The binder covers a patch of the target where a helix, with exposed leucines around a glutamate, lies beside the open edge of a β-strand, with an N-terminal loop nearby. The target is a Zn-dependent protease from unclassified Spartobacteria, possibly a single domain of it, and the binder is a 122-residue nanobody. Every complex described here is a computer model, so structures and outcomes alike are predicted rather than measured.

Target sequence: MKFDGDINAPFSHLLRLAEDELLDTLTALPAEICETLRSVPVILEEFPSPEALDDGIADDQLGVFEGGTTADSGIPQPPRIVLWLGNLWDMCEADEAAYREEVRVTLLHEFGHFLGWDEADLFDRGLE

Starting nanobody: QVQLVESGGGSVQPGGSLRLSCVVSGYTFEKLRIGWFRQVPGKGLEWVSGINVEIYLIYYADSVKGRFTISQDNAKNTVYLQMNSLKPEDTAMYYCAAGDRWTDPPDDPKYWGKGTQVTVSS

Structure prediction before any mutation:
């Protein structure tokens, strides 16, 4: 019934912290940017699945953007973002504030990809 | 009053697909967490998938990852569950459930639909 009925108890706590941070991060953006980004599904998982690893996701990867960007033409794949909260937590040495900050940075990095920004653009905005 | 109305259940062969819908009325849709739960007779409720509507945040149970897709259509106050590659163990009564994002715990939704039956049999 509970999320942690199918997920261990530490992950359900990480999930709640990430949800709060995602809401805070999105509501702090300019309204038109926020509205655009709220249309992109964000999927929260603990660790990359075996299928994701077979597709080339690193086992310690923090997030990924998949699908069409705002610059794409034609009928692109629907955009989506995946965040791997267990990996984010593991890099933060059990510090909840650091974890929330890494969630924020990773989310905005992946949203940058949706907006068509390259790695130099992301670096210039402090999202690396 | 808050109402959740499921539809889309039915019978299908293994490997088939169904799409469930949950239409919500009587609440501000964007304030809801909405989820799908299922119950096999004689077993407890199992959480399947959930969505935080305001930020389009999605969660899946391990048993359905890669096969089921939850989505939302805010203009229609509707959440969908697309179920692909169905297996006999997916046979259950499927319930849509919701709670206020701010006041209700995510694992104890306040509002429940009446359910829609999904049967996967060869």

Numbering runs sequentially along each chain, without an antibody scheme. Mutations are always in the binder, and the parent sequence is the best design so far.

CDR2 supplies most of the starting interface. The backbone of the binder's Y56 and I58 pairs with the target strand at V42 and L44, while its I55 and L57 cover the helix around target L22. The binder's R33, N52 and Y59 all make polar contacts with target E19.

Round 1 evaluates Y56R+I58V+Y59F+D107W, which is predicted to bind far more weakly than the parent sequence. In the parent, Y56 lies over target S39, V40 and P41, I58 rests on target I43, Y59 hydrogen-bonds to target E19, and D107 in CDR3 only grazes the target's N-terminus. The variant has no reliable pose, so the cause cannot be traced.

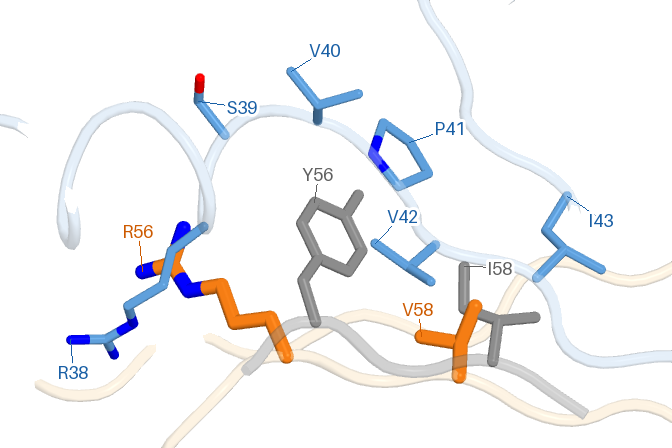
Y56R and I58V beside target R38 to I43, with old side chains in gray, new ones in orange and target residues in blue. Dashes in these pictures mark polar contacts in a single prediction; only those that persist from model to model count as bonds in the text.

With Y56F+Y59F in round 2, the binder is expected to hold the target about as before. F56 keeps the tyrosine's contacts, while F59 gives up the hydrogen bond to target E19 and lies against target F11 and L15. Both hydroxyls appear dispensable, although new contacts elsewhere may compensate. The parent stays.

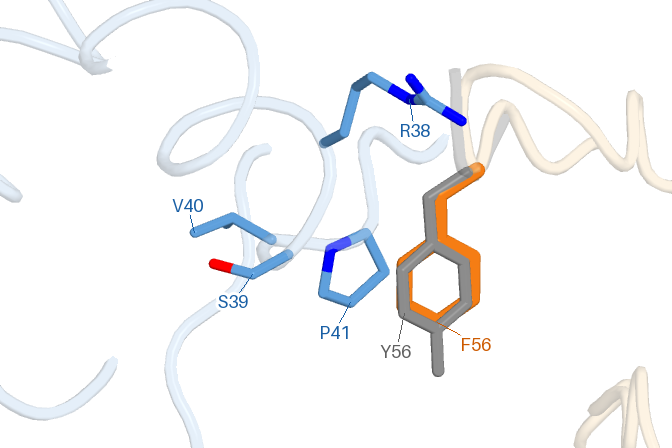
Y56F beside target R38, S39, V40 and P41.

As a result of N52D+L57F in round 3, predicted affinity is lost. Binder N52 hydrogen-bonds to target E19, whereas D52 makes no lasting contact, plausibly because the carboxylates repel. F57 touches the same target residues as the leucine (E19, L22, V42 and L44), though binder I55 slips off target L22.

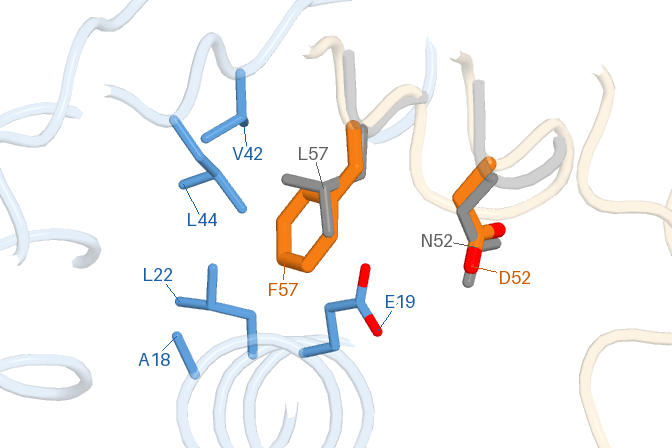
L57F and N52D near target A18, E19, L22, V42 and L44.

Swapped into the parent sequence in round 4, Y56L+L57Q severely impairs modelled binding. The pose moves, L56 no longer reaches target S39, and Q57 loses target V42. A polar amide probably suits the hydrophobic groove between helix and strand poorly, but the missing ring at 56 may matter too.

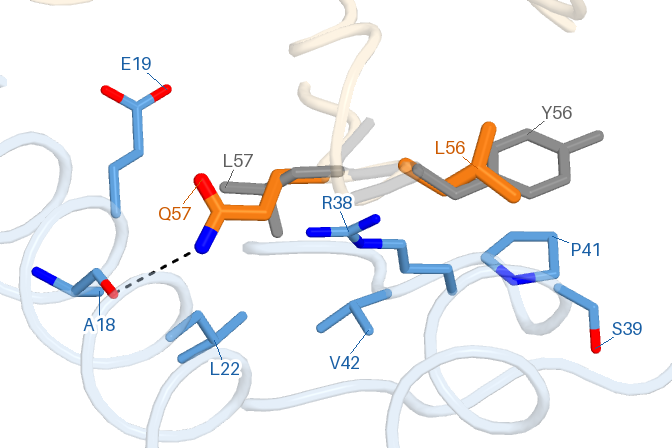
Y56L and L57Q among target A18, E19, L22, R38, S39, P41 and V42.

Round 5 tests I58F alone, and the binder is predicted to bind far more weakly. The isoleucine sits on target I43 while its backbone bonds to target V42 and L44; with phenylalanine, no dependable pose emerges. The rigid ring may not fit where the strands must stay close enough to pair.

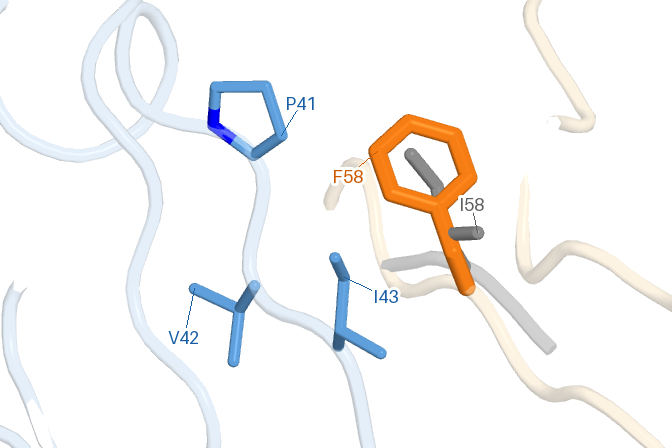
I58F beside target P41, V42 and I43.

Once L57F+D107V is introduced in round 6, computed binding remains much as before, and the parent is kept. F57 again preserves the leucine's contacts, and V107, like the aspartate, only brushes the target near F3. The groove seems to accept a larger hydrophobe, which makes N52D the likelier source of the loss in round 3.

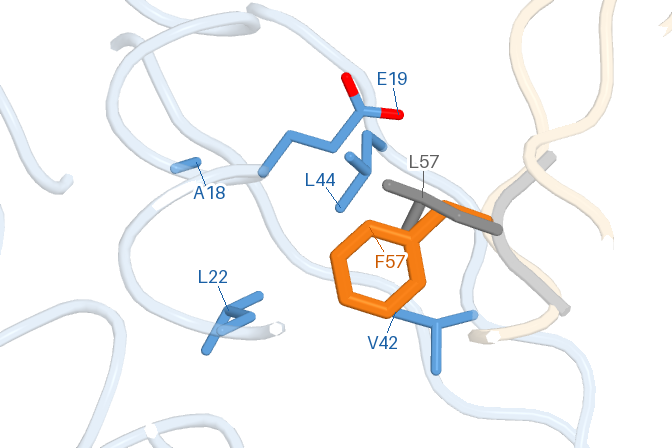
L57F among target A18, E19, L22, V42 and L44.

In round 7, E54L+I55N+I58A+W102I brings a large loss of predicted affinity. The mutations remove E54's salt bridge to target R38, make I55 polar where it faces target L22, L23 and L26, and shrink I58 and W102, which rest on target I43 and L23 respectively. Stripping so much hydrophobic contact could explain the lack of a credible pose.

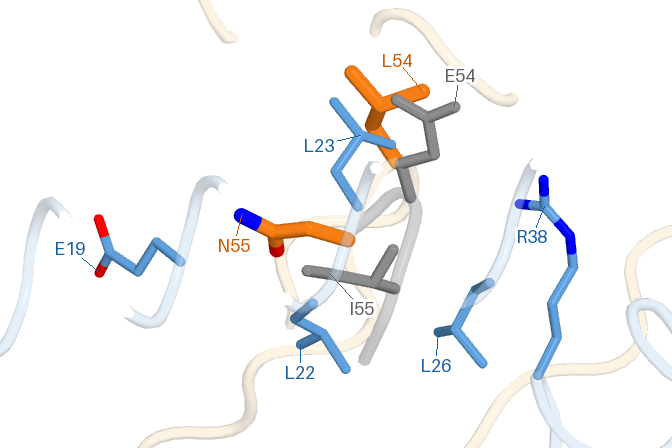
I55N and E54L near target E19, L22, L23, L26 and R38.

Placed in the parent sequence in round 8, R33D+L57I+D104L+P105S boosts predicted binding, and this variant becomes the parent. In a shifted pose, L104 reaches target L15, where the aspartate had no stable contact. I57 stays in the groove but loses target V42, and S105, like the proline, makes no lasting contact. D33 in CDR1 replaces a salt bridge to target E19 with a like-charge approach, which should be unfavorable. The new leucine contact is a plausible source of the gain, but it is not isolated.

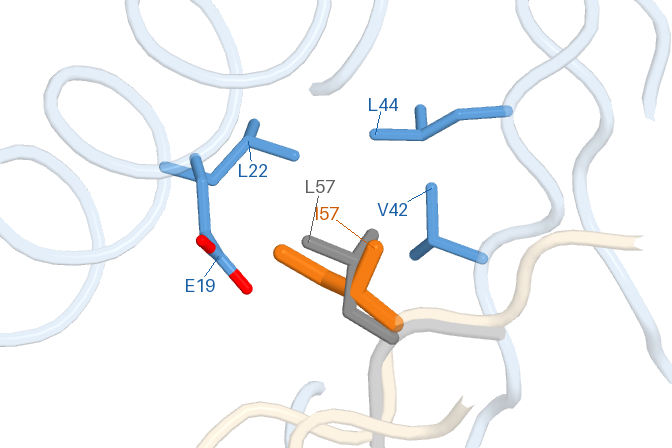
L57I beside target E19, L22, V42 and L44.

Round 9 evaluates T103I, which is predicted to bind more strongly than the parent sequence and is carried forward. The threonine has no consistent contact, whereas the isoleucine meets target F3. As the binder repositions, its W47 also meets that ring and its L104 extends to target R16 and E19. Added nonpolar burial apparently outweighs the loss of the backbone bond from binder I58 to target L44.

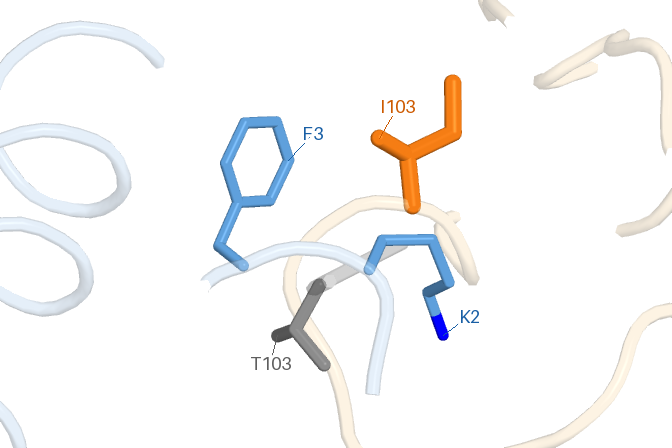
T103I beside target K2 and F3.

With N52A+I103S in round 10, the modelled binder holds the target far more loosely. A52 cannot make the asparagine's hydrogen bond to target E19, S103 leaves target F3, and binder L104 withdraws from target R16 and E19 as the pose changes. This fits the benefit of a hydrophobe at 103, though either mutation may contribute.

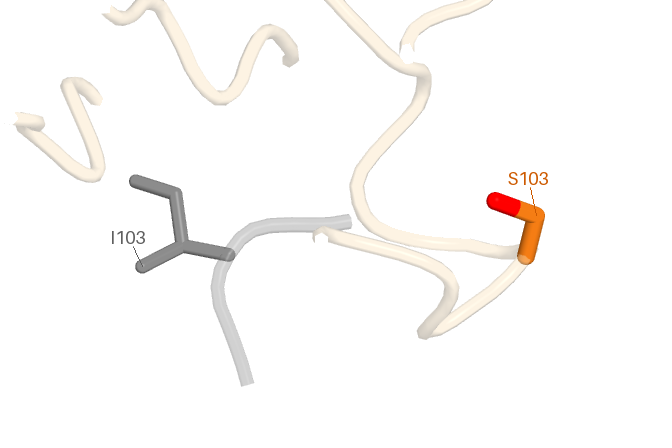
I103S, with the old binder laid onto the new pose and no target residue close enough to draw.

Through I55F+W102I in round 11, predicted affinity is gained, and the variant becomes the parent. F55 keeps the isoleucine's contacts with target L23 and L26 and adds C34 and R38, suggesting that this pocket has room for a ring. W102 had a backbone bond to target K2; I102 instead lies along target L15, R16 and E19, with a backbone bond to E19. The pose adjusts, restoring binder I58's bond to target L44, while binder N52 and Y59 release their bonds to target E19. Neither mutation can be credited alone.

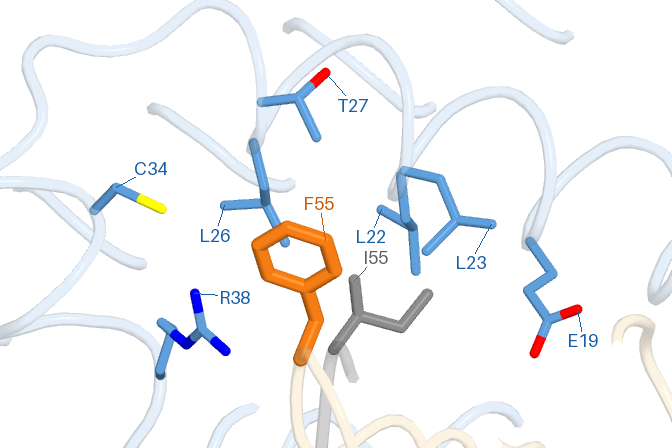
I55F among target E19, L22, L23, L26, T27, C34 and R38.

Swapped into the parent sequence in round 12, N52L+I58M impairs predicted binding. L52 presses on target E19, which the asparagine now only skims, and M58 keeps the strand pairing while adding target P41. However, binder F55 loses target C34 and binder Y56 loses target S39, so the longer side chains may be unseating the tip of CDR2.

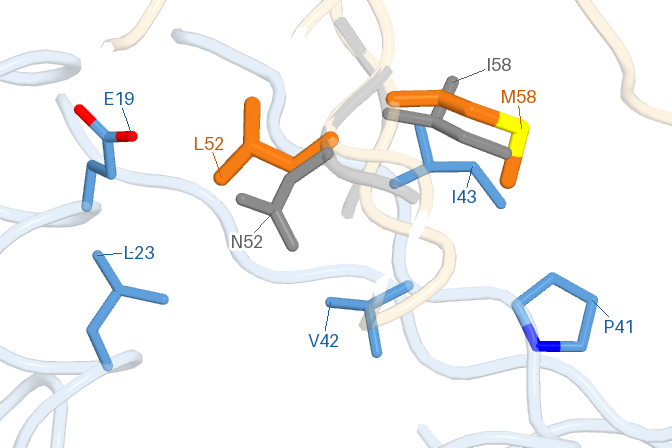
I58M and N52L near target E19, L23, P41, V42 and I43.

Round 13 tests D33F+E54L+I57A+I58A, predicted to bind more weakly than the parent sequence. F33 removes the like charge near target E19, and L54 keeps a backbone bond to target R38 while gaining L26. But A57 hardly reaches target L22 and L44, A58 loses target I43, and binder F55 slides off target L23, C34 and R38. The backbone pairing survives, which suggests that it needs side-chain packing around it.

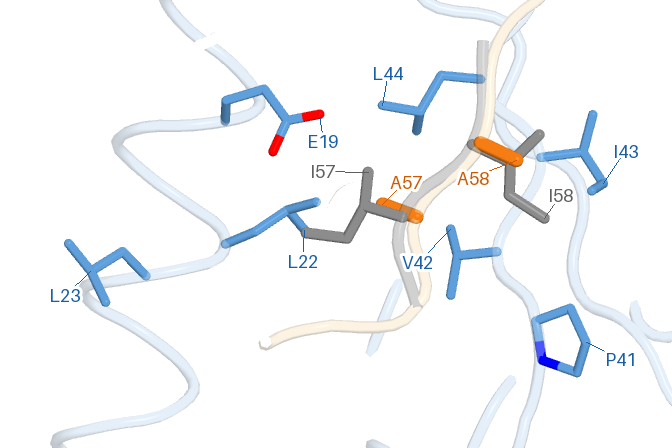
I58A and I57A near target E19, L22, L23 and P41 to L44.

Once I102T is introduced in round 14, the binder is expected to bind about as before, and the parent stands. The threonine gives up the isoleucine's contact with target L15 but hydrogen-bonds to target E19 and, through the backbone, R16. Binder N52 regains its bond to target E19, while binder W47 and P106 lose target F3. Polar gains seem to balance the lost packing.

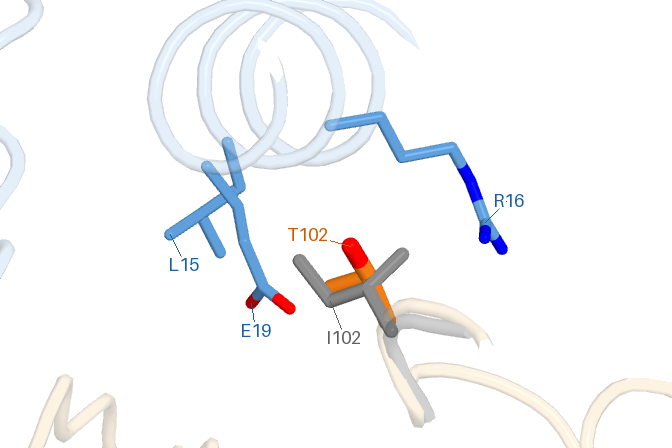
I102T beside target L15, R16 and E19.

As a result of N52S+F55D+I58F+I102T in round 15, predicted affinity drops sharply, and no trustworthy pose is found. I102T alone is tolerated, and N52 only lightly touches the target in the parent. The likelier causes are D55, a charge where the ring covered target L23 and L26, and F58, which is damaging alone in round 5.

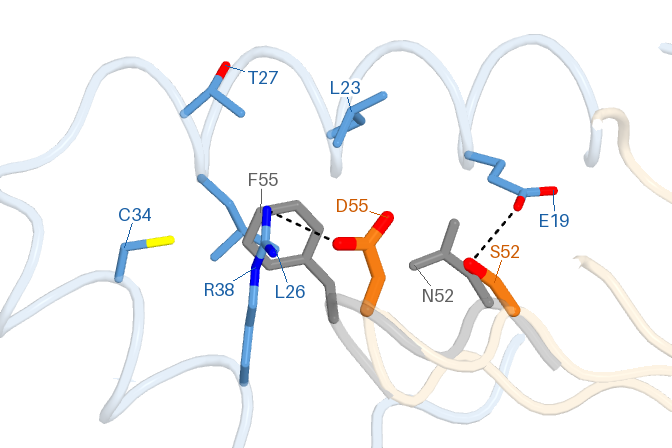
F55D and N52S near target E19, L23, L26, T27, C34 and R38.

The best design is the round 11 variant, which carries R33D+I55F+L57I+W102I+T103I+D104L+P105S and is predicted to bind far better than the start.

Final nanobody: QVQLVESGGGSVQPGGSLRLSCVVSGYTFEKLDIGWFRQVPGKGLEWVSGINVEFYIIYYADSVKGRFTISQDNAKNTVYLQMNSLKPEDTAMYYCAAGDRIILSPDDPKYWGKGTQVTVSS

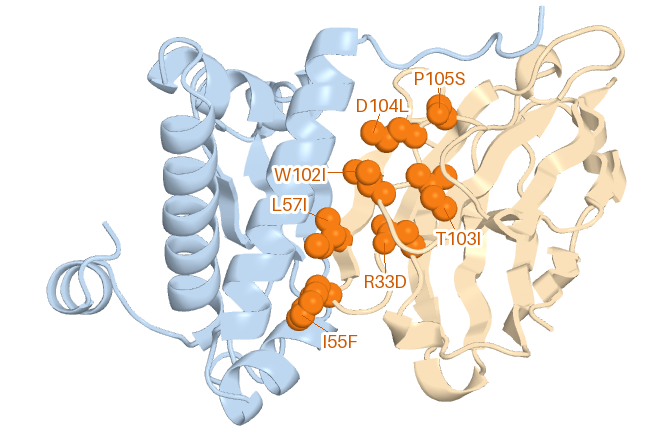
The whole final complex, with the target in pale blue, the binder in pale orange and side chains that differ from the start as orange spheres.

The predictions favor a binder whose CDR2 pairs with the target strand at V42 and L44 and surrounds that pairing with hydrophobic side chains. That means phenylalanine at binder position 55 for the pocket at target L23, L26 and C34, an aromatic ring at 56 over target S39 to P41, a sizeable hydrophobe at 57 between target L22 and L44, and isoleucine at 58 on target I43.

In CDR3, the models favor isoleucine or threonine at 102 and leucine at 104 against the helix around target L15 and R16. Isoleucine at 103 also helps, although in the final pose it is the binder's W47, S105 and P106 that cover target F3. Binder K65 and D108 add salt bridges to target E45 and R16, and are never varied.

The predictions argue most clearly against phenylalanine at 58. On evidence from combined mutations, they also disfavor polar residues at 55, small or polar ones at 57, and replacing N52. A salt bridge to target E19 appears optional, but nothing shows that the nearby binder D33 is itself beneficial.